# Nanobody substitutions against bacterial ribonuclease HII

The target is bacterial ribonuclease HII: MERYEYENKYYNLGYDYIIGLDEAGRGPMAGELVAAGVIFPKGFYDERINDSKQLSNKKREELYSFIVENALAYDIEIVSVEDVDRLNVYQASKQAMEKCISNLMRDKLFALSDAMPLSYPNHEAIIKGDAKSFSIGAASILAKVTRDHLMEEYAKIYPEYGFDKHKGYVTKMHKEALEKYGVCPIHRKSFAPVLKVLQKQMSFDF

The starting nanobody, numbered sequentially like the target rather than by an antibody scheme: QVQLVETGGGLVQPGGSLRLSCTASGFTSKILYMTWYRQAPGKQRELVAVITVKNDSTNYTDSVRGRFTISRDNTKNMVYLQMNSLKPEDTAVYYCNVDSRSSWGQGTQVTVSS

The two are predicted to dock like this:
Amino acid sequence: MERYEYENKYYNLGYDYIIGLDEAGRGPMAGELVAAGVIFPKGFYDERINDSKQLSNKKREELYSFIVENALAYDIEIVSVEDVDRLNVYQASKQAMEKCISNLMRDKLFALSDAMPLSYPNHEAIIKGDAKSFSIGAASILAKVTRDHLMEEYAKIYPEYGFDKHKGYVTKMHKEALEKYGVCPIHRKSFAPVLKVLQKQMSFDF
Amino acid sequence: QVQLVETGGGLVQPGGSLRLSCTASGFTSKILYMTWYRQAPGKQRELVAVITVKNDSTNYTDSVRGRFTISRDNTKNMVYLQMNSLKPEDTAVYYCNVDSRSSWGQGTQVTVSS
Repeated sequence: MERYEYENKYYNLGYDYIIGLDEAGRGPMAGELVAAGVIFPKGFYDERINDSKQLSNKKREELYSFIVENALAYDIEIVSVEDVDRLNVYQASKQAMEKCISNLMRDKLFALSDAMPLSYPNHEAIIKGDAKSFSIGAASILAKVTRDHLMEEYAKIYPEYGFDKHKGYVTKMHKEALEKYGVCPIHRKSFAPVLKVLQKQMSFDF
Repeated sequence: QVQLVETGGGLVQPGGSLRLSCTASGFTSKILYMTWYRQAPGKQRELVAVITVKNDSTNYTDSVRGRFTISRDNTKNMVYLQMNSLKPEDTAVYYCNVDSRSSWGQGTQVTVSS
């Protein structure tokens, strides 16, 4: 169990539950930010989850179902585009992860987050945590699959932008579509490429 | 196991209104978002509206924006589609879905004709 060292550390320190936390969607200029928290039974481990870097979309979907079926508890928080703009991506991610903790709170709970310092005192923020912790890796899958599915739905109603391909990230395709078609409701107005298009539109309309 | 039951369809004149309802049952996980789709004869099923459960954020396809309103009742796991100012091109079987599942209900027929 190569990616269980952090879980074992805190089990050995007397905690009964480990929540793994991650988010998807800090980098994109469109769509929601999604955070997830996952608690497994003590000693539960599956090698496939620890090898997430080369997962196909189909494999990620399968592991999503596997995680949901085998977790003791999990929570998925979806932060609206409006709230991402109001807070910023760092605070949106932090607050969404903290809401996962709050919703899954129980005695002797220890939190492992992917590089996110938390207000909950019994936590460790682990740089590249999705590669180092089984529990964070599982949360990473829940967050990514959820966000990817939402972006695929939005591609059906905003087909001009390619959301099903770039998932809202700042790509050449996305920037070209943004310039040609303008801003749509799921664009994050606080992000520089989106703001530039909005400002050009205001200048042009004068 | 997971069951989606759509109701509220019918025959209505252009400019009329209908309210569709969907009950989702038999799921073991929390619902994250809910959708309405429609399928006209000979066409592919198309997405009409999305609502996210956690924040009630809504998004609509262009052809229905301003006329249709998606809403939900969290206590009953129900999603609604209020359809106003109906047009003949809104004629279709309407389906709800949750979390982009591959399984579908029977749908409810909406027919807009004079």

Every structure and binding effect described here is predicted by computation, not measured.

## Step 1: T52A

What happens when T52 in the nanobody's CDR2 becomes alanine?

Prediction: The substitution is computed to be highly unfavorable. T52 only grazes target E32, L150 and Y154, yet with alanine no reliable complex emerges. Such light contacts do not explain the loss. The starting sequence remains the template, the best design so far, on which each step builds.

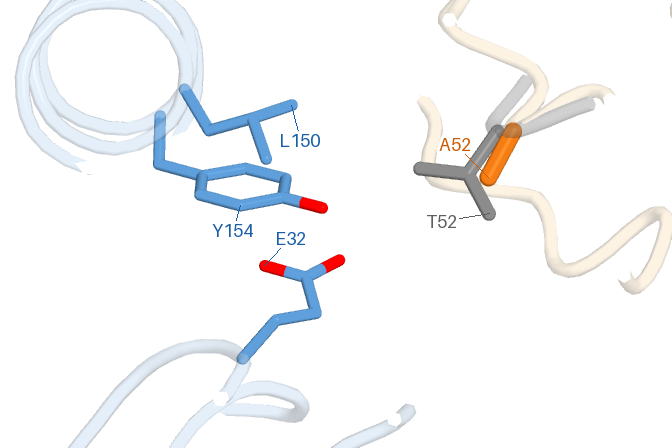
T52A near target E32, L150 and Y154, with the old side chain gray, the new one orange and target residues blue. Each close-up shows one of several predicted models, with close polar atoms joined by dashes; only those that persist from model to model count as bonds in the text.

## Step 2: L32W and K54N

How does the nanobody fare with tryptophan in CDR1 and asparagine in CDR2?

Prediction: The modelled interaction gets much weaker. L32 rests on I76 in a target strand, while W32 spreads across Y74, D75 and I76. N54 trades lysine's salt bridges to target D75 and E77 for hydrogen bonds to E77 and the I78 backbone. Both N54 and nanobody T52 now pack against I78. Added bulk or lost charge pairing could be responsible, and neither substitution is kept.

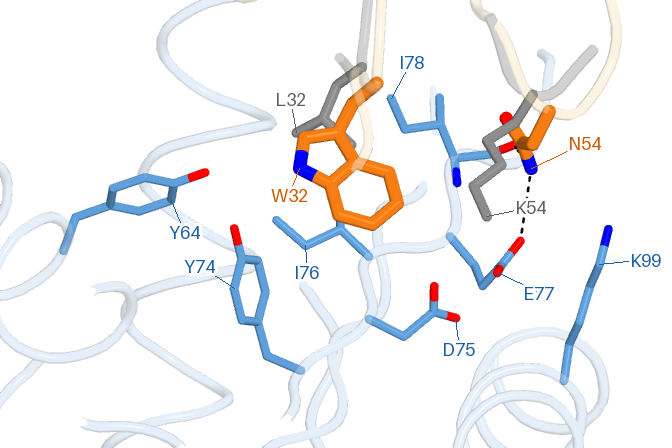
L32W and K54N beside target Y74, D75, I76, E77 and I78.

## Step 3: L32Y

What does tyrosine alone do at CDR1 position 32?

Prediction: It is predicted to impair binding, so leucine stays. Y32 keeps the contact with target I76 and also reaches Y74. A broad ring may fit here less well than a branched aliphatic side chain, despite its reach.

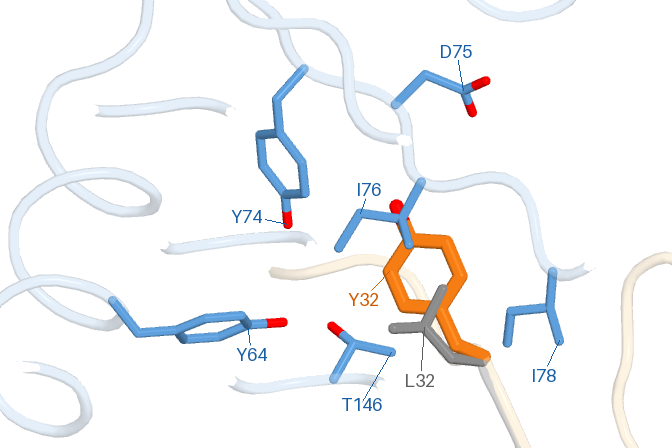
L32Y with target Y74 and I76.

## Step 4: L32D

What if the same leucine becomes aspartate?

Prediction: This is predicted to be strongly deleterious and is discarded. Leucine packs against target I76, whereas the variant has no dependable placement. A carboxylate probably pays heavily for shedding water beside that hydrophobic residue.

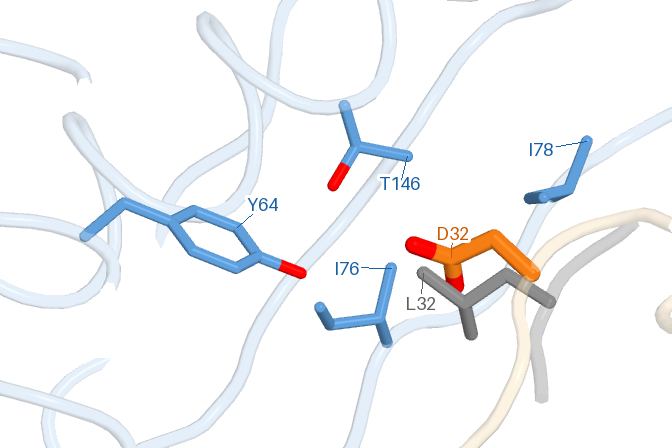
L32D laid onto the template's pose, near target I76, I78 and T146.

## Step 5: Y33I

How does isoleucine compare with tyrosine at CDR1 position 33?

Prediction: Y33I is predicted to weaken binding and is not retained. Y33 lies against L150 on a target helix, and I33 touches both L150 and H149. Nanobody K30 and V50 also gain contacts, with target Y74 and I157 respectively. The contacts leave the decline unexplained, though tyrosine's flat ring may suit the helix surface better.

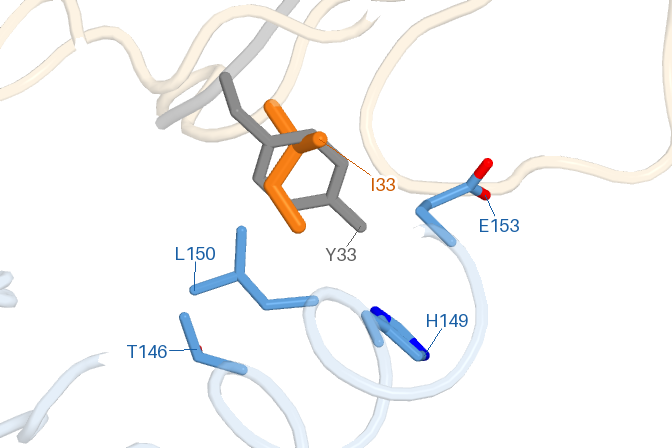
Y33I beside target H149 and L150.

## Step 6: K54R and N59L

What follows from placing arginine and leucine in CDR2?

Prediction: Together they are computed to be very unfavorable, and the template stands. K54 pairs with target D75 and E77, while N59 packs on Y154 and hydrogen-bonds to Y158. The variant yields no trustworthy pose. Arginine preserves the charge but changes its geometry, and leucine's side chain cannot hydrogen-bond, so either may contribute.

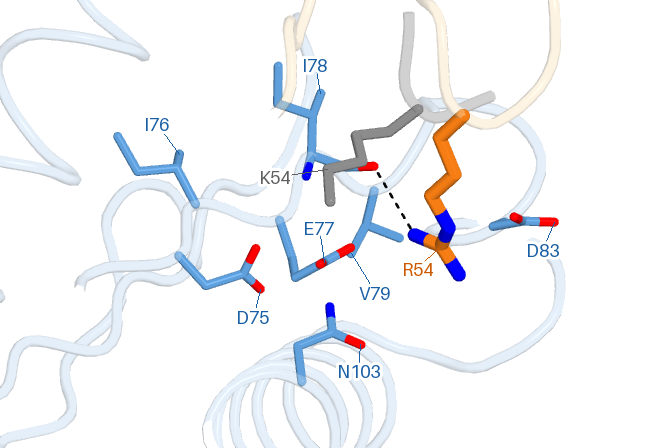
K54R near target D75, E77 and I78.

## Step 7: T52F and S100Y

What is the effect of aromatic rings at position 52 in CDR2 and 100 in CDR3?

Prediction: The pair is predicted to impair binding severely and is dropped. T52 skims target E32, L150 and Y154, and S100 hydrogen-bonds to target E153. With both enlarged, no convincing complex forms. Crowding at either site is plausible.

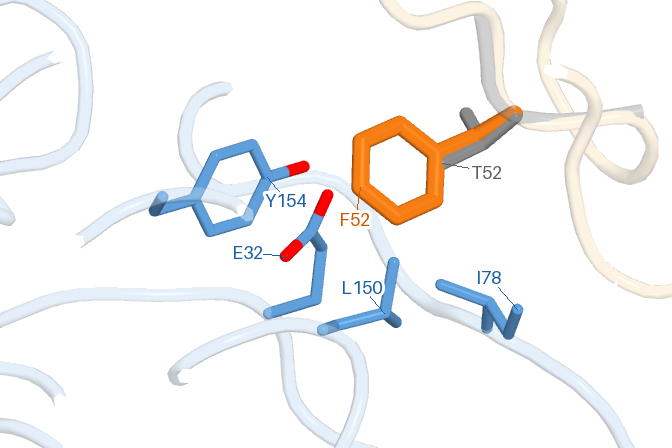
T52F laid onto the template's pose, among target E32, I78, L150 and Y154.

## Step 8: Y33H and N55D

What do histidine in CDR1 and aspartate in CDR2 bring?

Prediction: The modelled interaction becomes far weaker, so both are set aside. In the template, Y33 covers target L150 and N55 hydrogen-bonds to the backbone of target I78. The variant's placement is uncertain. Histidine offers less hydrophobic surface, and aspartate adds negative charge near the target's acidic strand, but their effects cannot be separated.

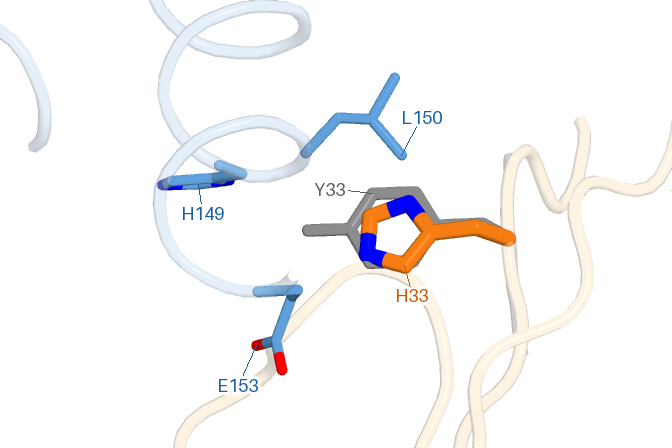
Y33H with target H149, L150 and E153.

## Step 9: L32I

Does it matter if CDR1 carries isoleucine in place of L32?

Prediction: The swap is predicted to be roughly neutral, and the template keeps leucine. I32 preserves packing on target I76 and adds I78 and T146, while nanobody K30 meets target Y74. Similar size and hydrophobicity probably account for the tolerance; the extra contacts bring no clear benefit.

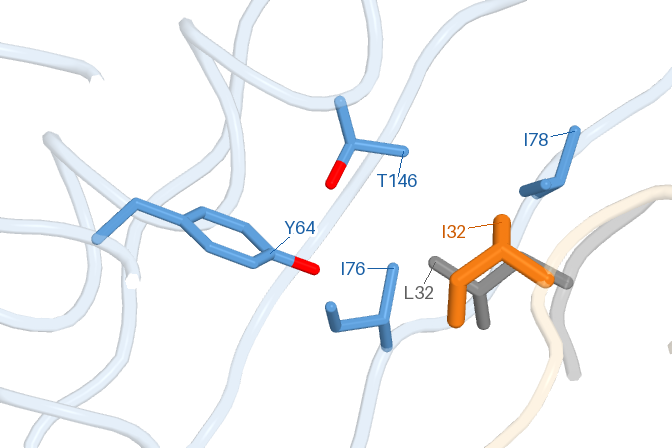
L32I against target I76, I78 and T146.

## Step 10: N59D and S100E

How do acidic residues fare at position 59 in CDR2 and 100 in CDR3?

Prediction: They are predicted to be highly deleterious as a pair and are not adopted. No reliable pose replaces the one in which N59 hydrogen-bonds to target Y158 and S100 to target E153. Glutamate could repel E153, and aspartate lacks asparagine's hydrogen-bond donor, though neither is tested alone.

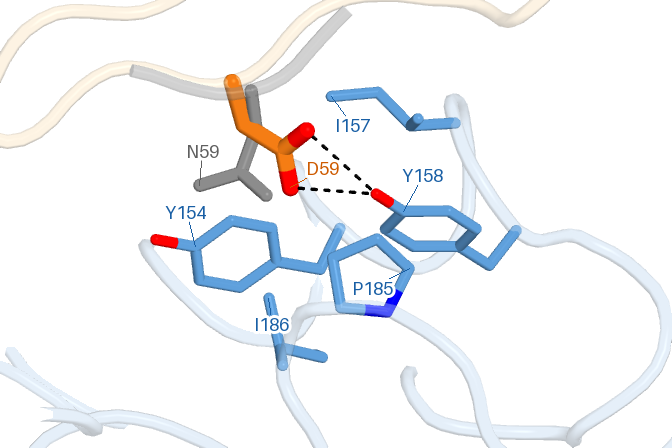
N59D near target Y154, I157 and Y158.

## Step 11: N55S

What happens when N55 in CDR2 shortens to serine?

Prediction: N55S is predicted to strengthen binding, and this variant becomes the template. Asparagine's hydrogen bond to the target I78 backbone disappears, and serine merely brushes S80 in the adjoining loop. The contacts alone do not explain the gain. A smaller polar residue may let CDR2 settle more comfortably.

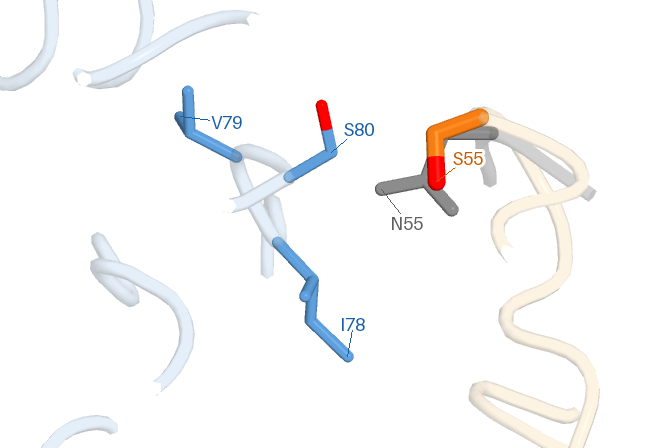
N55S beside target I78, V79 and S80.

## Step 12: L32F and S100Q

What do phenylalanine in CDR1 and glutamine in CDR3 do to the new template?

Prediction: The combination is computed to be strongly unfavorable and is left behind. F32 extends leucine's contact with target I76 to Y74. Where serine bonds only to target E153, Q100 hydrogen-bonds to E152, E153 and the H149 backbone, packing on H149 and E153 too.

Nanobody Y33 also gains those two packing partners, the K30 backbone bonds to target Y74, and nanobody D62 no longer sits near like-charged target E160. These apparent gains do not explain the outcome. The ring may be a poor fit, as suspected for L32Y, but glutamine's share is unknown.

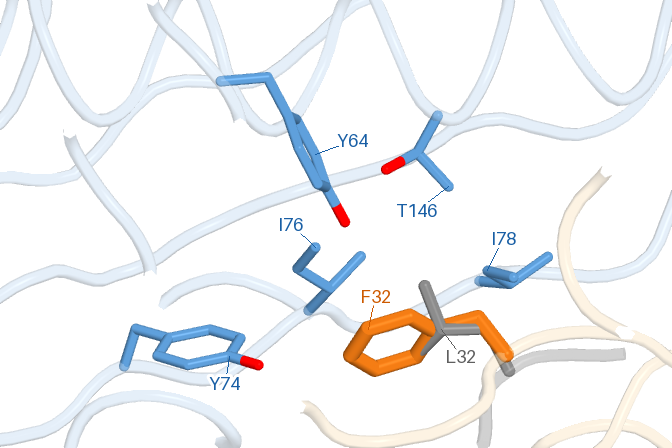
L32F with target Y74 and I76.

## Step 13: N59W

What if CDR2 presents tryptophan at position 59?

Prediction: N59W is predicted to weaken binding greatly, so asparagine remains. In the template, N59 nestles against target Y154 and Y158 and hydrogen-bonds to the latter. Tryptophan gives no credible complex, suggesting that this site needs the compact amide's shape and bonding pattern.

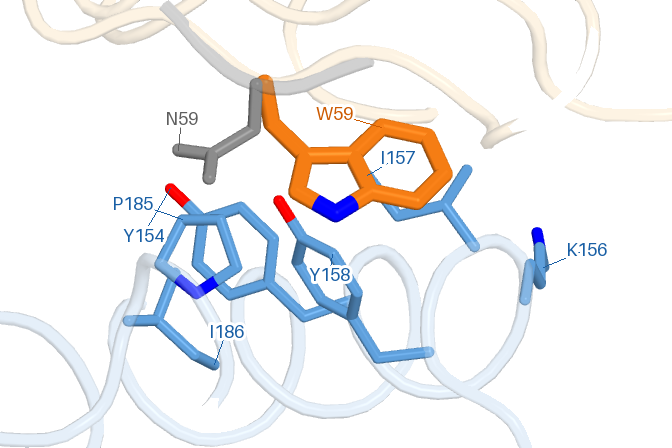
N59W laid onto the template's pose, near target Y154, I157 and Y158.

## Step 14: Y33N and V50P

How does the design respond to asparagine in CDR1 and proline in CDR2?

Prediction: The modelled interaction weakens sharply, and the template is unchanged. Y33 packs on target L150 and V50 on target Y154, but the variant finds no dependable pose. Asparagine removes a hydrophobic ring, while proline may distort the backbone. Either could be costly.

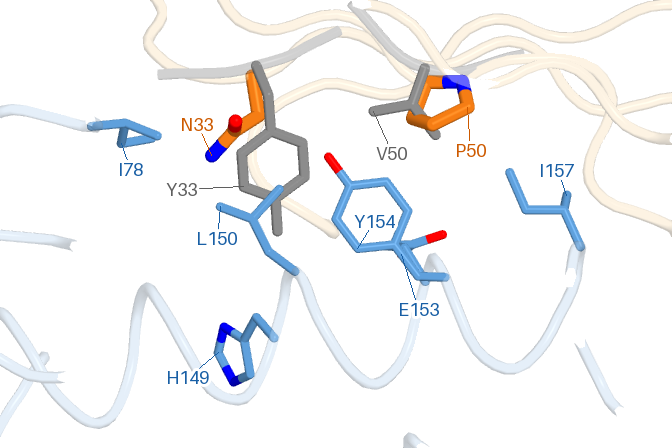
Y33N and V50P laid onto the template's pose, facing target L150, E153 and Y154.

## Step 15: T52V and D99N

What results from valine in CDR2 together with asparagine in CDR3?

Prediction: The pair is predicted to improve binding, and both are kept. T52 only grazes target E32, I78, L150 and Y154, whereas V52 packs on I78; nanobody V50 loses its contact with Y154. Valine keeps threonine's branched shape but replaces the hydroxyl with a methyl, which may suit I78. Position 99 has no consistent target contact before or after, yet removing its negative charge could also help, so the credit cannot be assigned.

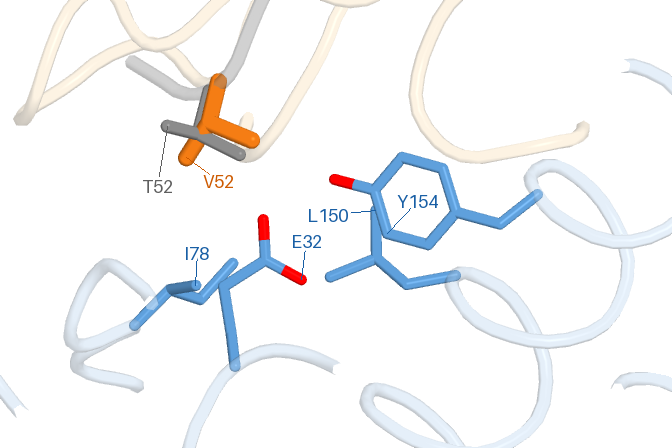
T52V among target E32, I78, L150 and Y154.

## The resulting design

The best design carries T52V, N55S and D99N. It has a confidently modelled interface and is predicted to bind far better than the starting nanobody.

Its sequence: QVQLVETGGGLVQPGGSLRLSCTASGFTSKILYMTWYRQAPGKQRELVAVIVVKSDSTNYTDSVRGRFTISRDNTKNMVYLQMNSLKPEDTAVYYCNVNSRSSWGQGTQVTVSS

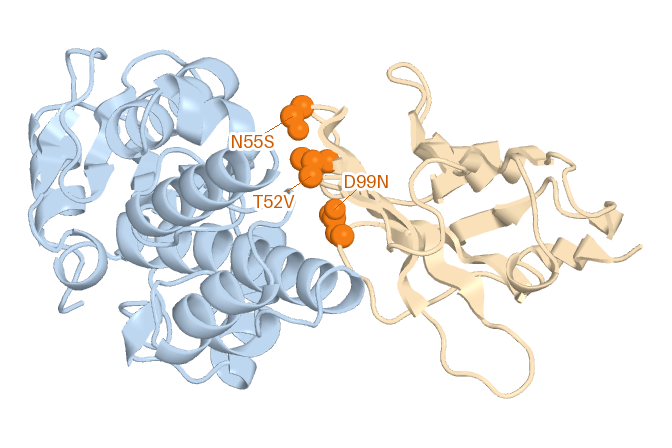
The final complex, with the target pale blue, the nanobody pale orange and side chains that differ from the start as orange spheres.

## What the predictions favor against this target

Along the target strand, the predictions favor leucine or isoleucine at nanobody position 32 against I76, and a compact branched residue at 52, where valine meets I78. K54 supplies a positive partner for target E77, although its replacements are tested only in pairs. At 55, serine is preferred to asparagine.

On the target's helical face and adjoining loop, they favor keeping nanobody Y33 on L150, N59 against Y154 and Y158, and the small donor S100 at E153. The framework contributes too, though it is never varied: Y37 hydrogen-bonds to target E153 and K156, and L47 packs on these and I157.

The predictions argue against aromatic rings or aspartate at 32, alanine at 52, isoleucine at 33 and tryptophan at 59. Paired substitutions also suggest caution with added negative charge, proline at 50, and larger residues at 52 and 100. Here, additional contacts alone are a poor guide to predicted binding.